The target is a deaminase from Bacteroidales. Its binding site spans a helix, several strands and neighbouring loops, and mixes hydrophobic and charged side chains.

Target sequence: MATVRIITAMTIDGFLPDADNPRMRWLMTDAKGVRFWHDIGTYTLEADYPVLDLVCDKGSTDKSCIYTAEVSDLDGMELMTRLFRYNIIDELVIHILPEIAGTGTRIFQNGTPSGWVLSKSTRFRNGICQNIYRRKA

Starting binder, an 82-residue minibinder: MSLAELLLKIAKENGGKSAAIRYELPKTGAEIIFQVYIDDEGNFVLQVLDEDLGDSKKIKIKDPSEEKIESVIKSFIKEYDQ

All structures and binding effects here are predicted by computation, not measured in a laboratory. Each mutant carries one binder mutation and is compared with the parent sequence, the best design up to that point.

What does D52S do? Binder D52, in a loop, only grazes target K120.

Result: Predicted binding is improved, and D52S is carried forward. S52 hydrogen-bonds to and packs against K120. Binder L53 gains packing on target F36 and F124, while binder E51 loses its backbone hydrogen bond to K120. The small polar serine may help this loop settle against the target.

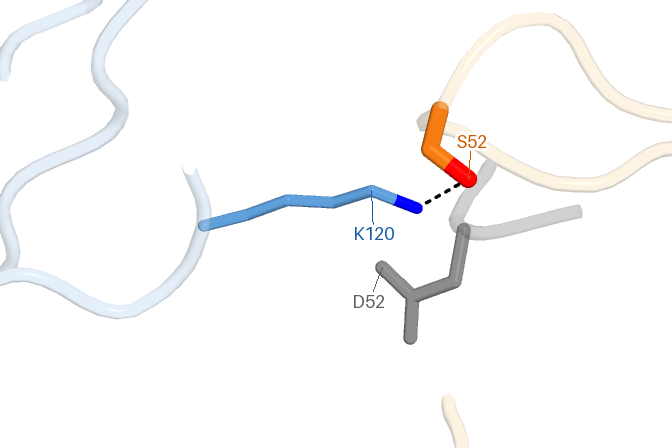
D52S beside target K120, with the old binder overlaid on the new pose: old side chain gray, new orange, target residues blue. Only one of the repeated predictions is pictured each time, with dashes for its possible hydrogen bonds; the discussion ignores those that don't recur across predictions.

How does E51I fare? In the same loop, binder E51 forms a salt bridge with target R5 and packs against target I40.

Result: Predicted binding is reduced, so E51 stays. I51 packs against target F36 and I40, and its backbone bonds to target K120. The salt bridge is gone, however, and binder L53 loses its packing. The added hydrophobic contact apparently cannot repay those losses.

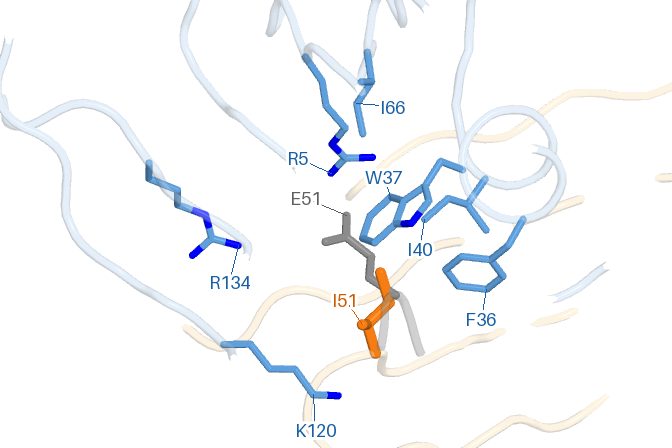
E51I with target R5, F36, W37, I40, I66, K120 and R134.

What happens with Q35R? Binder Q35, on the second strand, hydrogen-bonds to the backbone of target D39.

Result: The mutant has improved predicted binding and becomes the parent sequence. R35 keeps the hydrogen bond and also packs against D39. Arginine's length and positive charge plausibly suit this acidic residue.

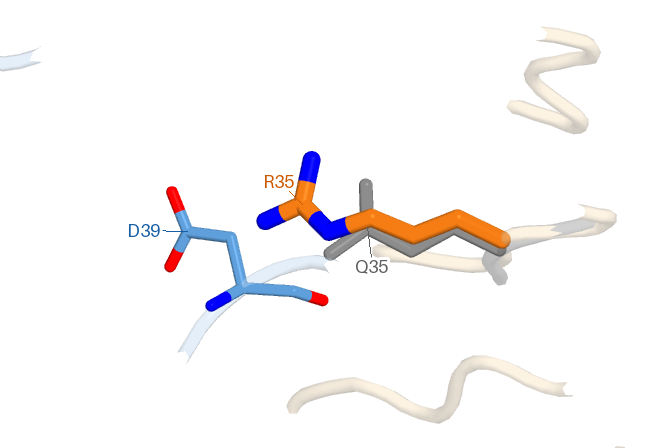
Q35R with target D39.

What about R35N? Binder R35 packs against target D39 and bonds to its backbone.

Result: Predicted binding is sharply reduced, and R35 is kept. N35 hardly reaches D39, and binder R22 loses a hydrogen bond to target T3. Asparagine is probably too short for the bond that both glutamine and arginine can make.

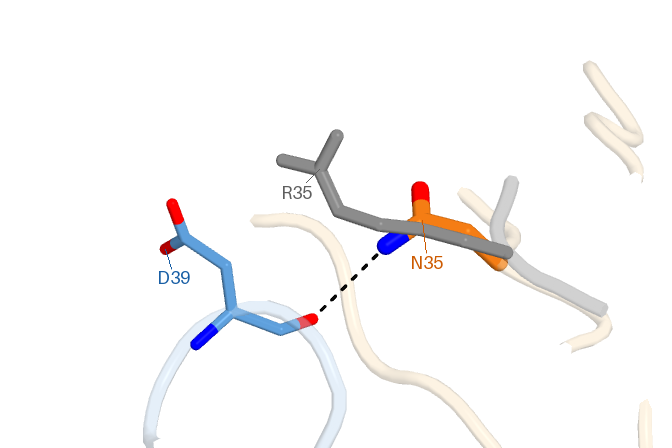
R35N with target D39.

What is the effect of E31L? Binder E31, on the second strand, forms a salt bridge with target R134.

Result: Predicted binding is essentially unchanged, and the parent sequence stands. L31 only brushes R134, while binder S52 gains a backbone hydrogen bond to target K120, which may offset the lost bridge.

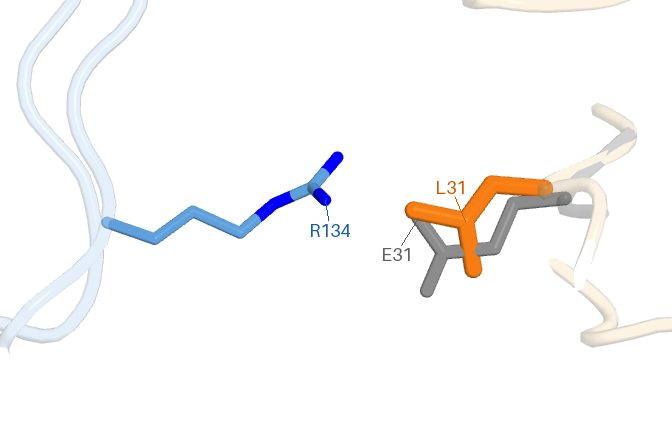
E31L with target R134.

How does I21F compare? Binder I21, on the first strand, packs against target S64.

Result: With predicted binding reduced, the mutation is dropped. F21 packs against target T42, S64 and C65, but binder I10, E13 and I33 lose their contacts with target T42, Y43 and I40, respectively. The bulky ring seems to gain its contacts by disturbing other parts of the interface.

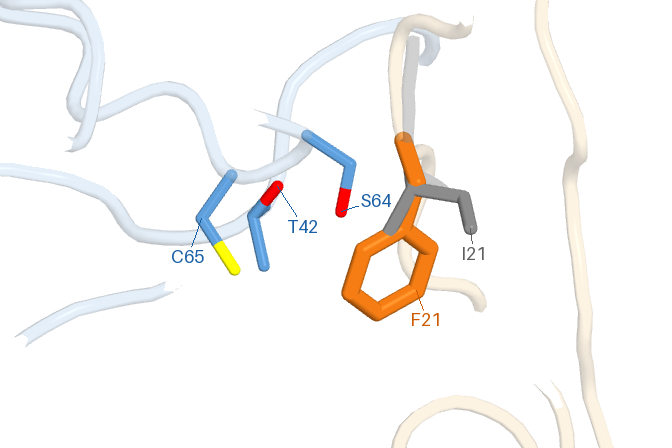
I21F with target T42, S64 and C65.

What does E13D do? Binder E13, on the first helix, hydrogen-bonds to target Y43.

Result: Predicted binding is improved, and E13D joins the parent sequence. D13 keeps the bond and adds packing on Y43, while binder A20 gains a backbone-to-backbone hydrogen bond with target T42. The shorter acid may let the helix sit closer.

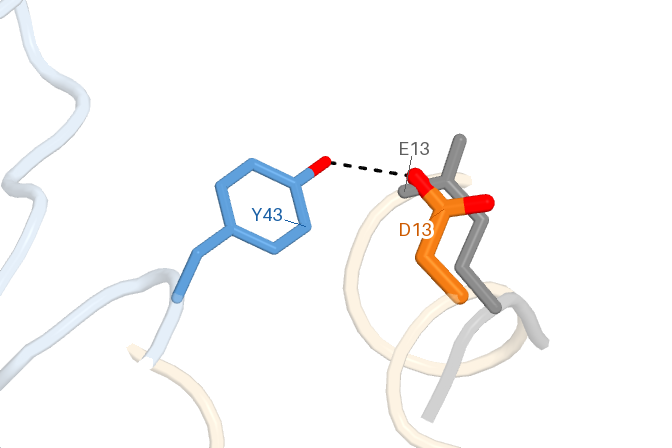
E13D with target Y43.

What follows from G54Q? Binder G54 lies in a loop, without stable target contact.

Result: Predicted binding is about unchanged, so G54 remains. Q54 makes no lasting contact either. Gains elsewhere, including binder L49 packing on target F36, bring no clear benefit.

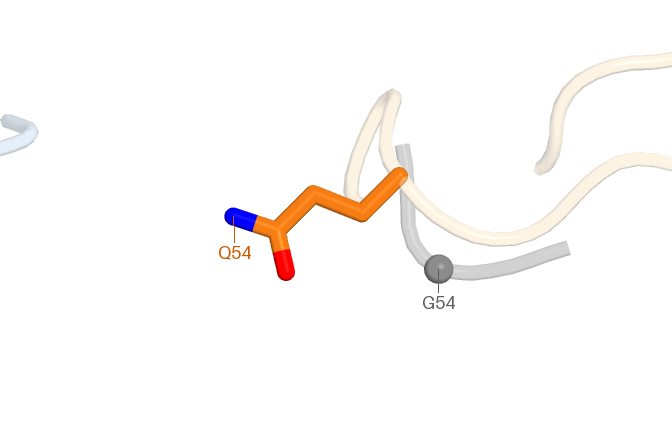
G54Q, with no target residue close enough to draw.

How does A11L fare? Binder A11, on the first helix, has no consistent contact with the target.

Result: This mutant leaves predicted binding largely unchanged and is set aside. L11 also stays off the target. Other binder residues exchange contacts around target D39 and Y43, perhaps with gains and losses cancelling.

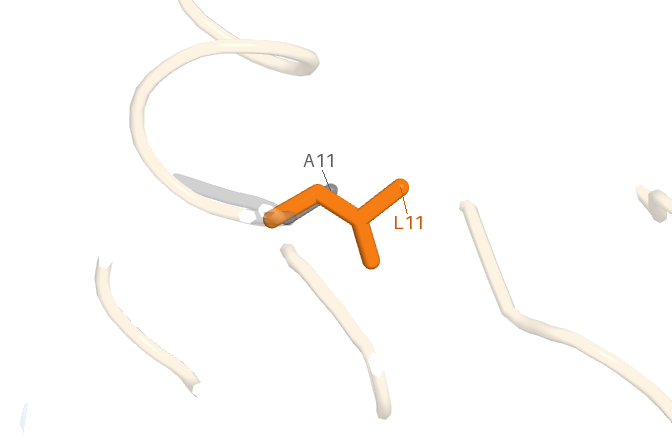
A11L, with no target residue near enough to show.

What happens with the reversion S52D? In the current parent sequence, binder S52 has no stable target contact.

Result: Predicted binding is effectively unchanged, and S52 is retained. D52 only grazes target K120. Serine's earlier advantage seems to depend on the surrounding design, since its contact with K120 has not persisted.

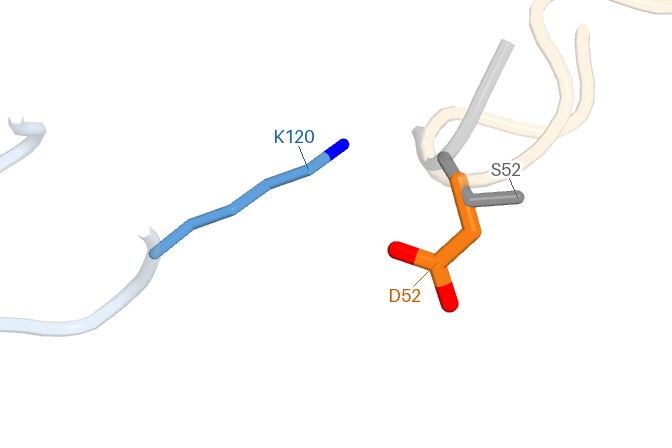
S52D with target K120.

What does E31L do now that the parent sequence includes D13? Binder E31 still forms its salt bridge with target R134.

Result: This time predicted binding is reduced, and E31 stays. L31 again hardly touches R134. Despite some gains elsewhere, binder K9 and D13 lose their hydrogen bonds to target Y43, and binder L6 no longer packs on target C65. In this background, the bridge may help hold the wider pose.

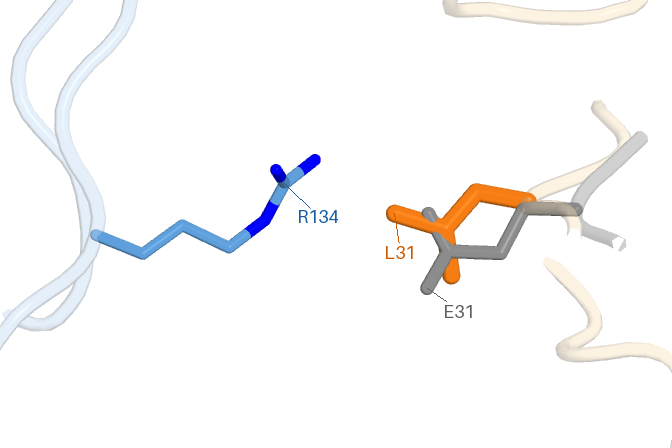
E31L with target R134.

What is the effect of K68I? Binder K68, on the second helix, makes no lasting target contact.

Result: Predicted binding is much the same, so K68 is kept. I68 likewise stays clear of the target, which probably explains the indifference.

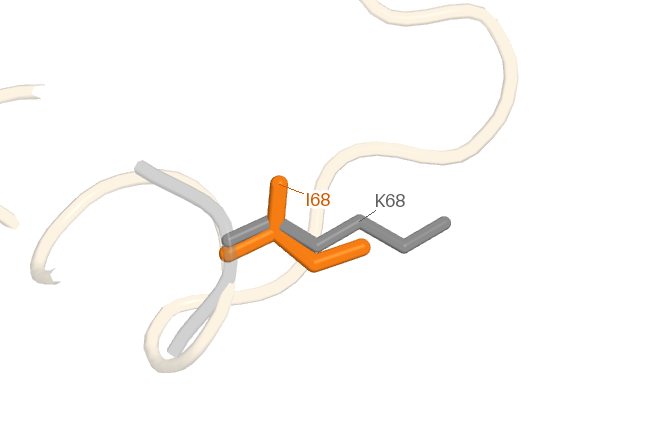
K68I, with no target residue close enough to draw.

What about K58A? Binder K58, on the fourth strand, has no stable contact with the target.

Result: The parent sequence stands, with predicted binding essentially unchanged. A58 makes no contact either, suggesting that this lysine contributes little to the interface.

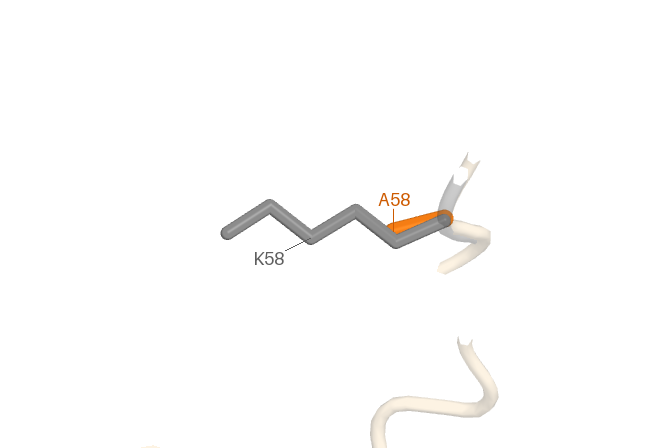
K58A, with no target residue near enough to show.

How does I59V compare? Binder I59, also on the fourth strand, does not consistently touch the target.

Result: Predicted binding is about unchanged, and I59 remains. V59 stays off the target too. A salt bridge appears between binder E51 and target K120, without evident benefit.

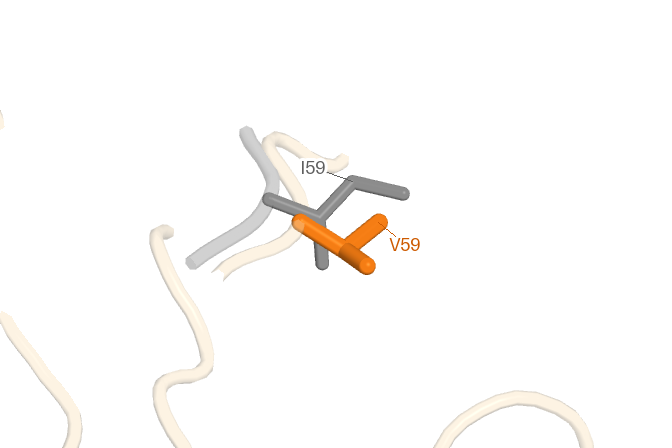
I59V, with no target residue close enough to draw.

What follows from I21T? Binder I21 now packs against target S64 and C65.

Result: Predicted binding is greatly reduced, and the mutation is discarded. The mutant cannot be placed on the target with confidence, so its contacts offer no explanation. Threonine is smaller and more polar than isoleucine and may fill this spot poorly. Together with I21F, this suggests a need for a medium-sized hydrophobic side chain.

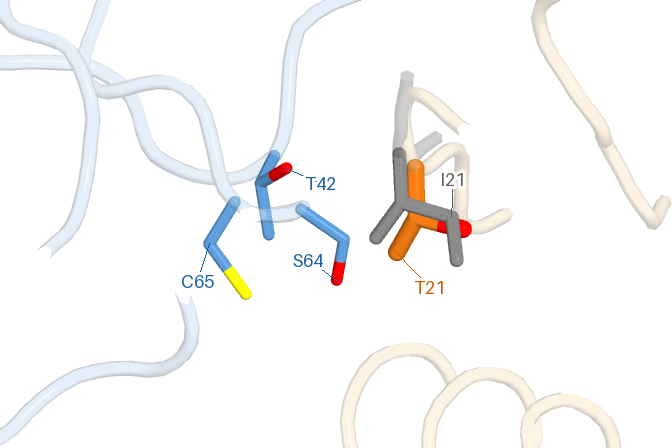
I21T with target T42, S64 and C65.

What does E31S do? Binder E31 is paired with target R134 in a salt bridge.

Result: Predicted binding is strongly reduced, so E31 is retained. S31 has no stable target contact, and binder K9 and D13 lose their hold on target Y43. Serine lacks glutamate's charge and even leucine's bulk, which may be why it fares worst here.

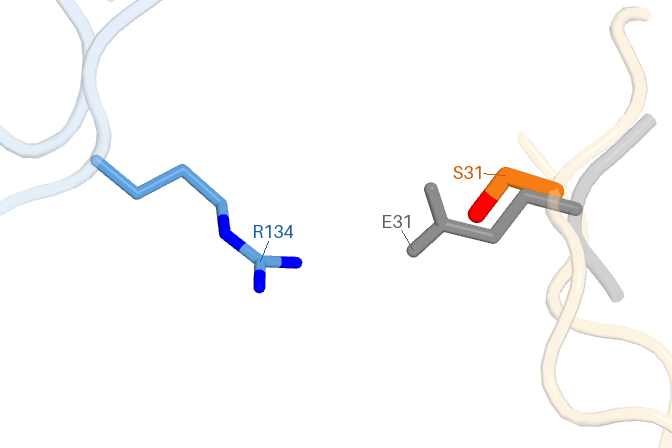
E31S with target R134.

The best design overall carries E13D, Q35R and D52S. Its predicted binding is greatly improved over the start, and its interface is modelled with confidence.

Final binder sequence: MSLAELLLKIAKDNGGKSAAIRYELPKTGAEIIFRVYIDDEGNFVLQVLDESLGDSKKIKIKDPSEEKIESVIKSFIKEYDQ

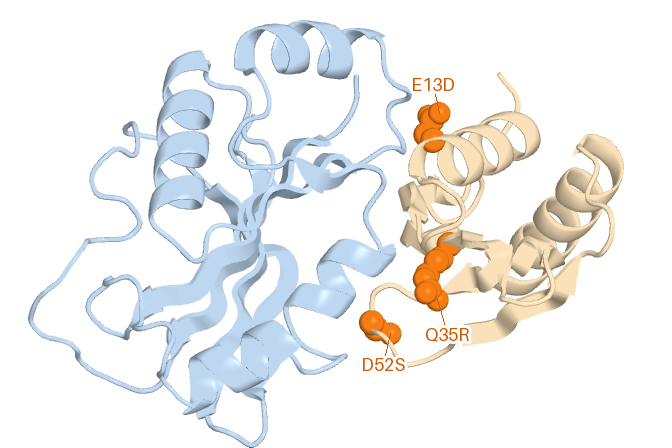
The final complex, with the target pale blue, the binder pale orange and side chains that differ from the start as orange spheres.

What does this target want from a binder? The predictions favor a first strand that makes backbone hydrogen bonds, from binder A20 to target G41 and T42 and from binder R22 to target S64. Between them, position 21 does best with isoleucine against target S64 and C65, rather than a large ring or a small polar group. Binder R22 also forms a salt bridge with target E91, despite nearby positive charges on target R5 and R134, though it is never varied.

Around that strand, the predictions favor glutamate at binder position 31 for target R134, and aspartate over glutamate at 13 for target Y43. Position 35 prefers a long polar side chain, best of all arginine, although its contact with target D39 is not steady in the final model. Glutamate beats isoleucine at 51, while serine's advantage at 52 depends on context. Modelled hydrophobic packing comes from binder L6 on target D62 and C65, binder I10 on target T42, binder I33 on target I40 and binder L53 on target F36, all untested by mutation.

The predictions argue against removing the acid at binder position 31, shortening 35 to asparagine, or adding hydrophobic contact at the expense of neighbouring interactions. The mutations tried away from the interface, at 11, 54, 58, 59 and 68, offer no clear predicted gain.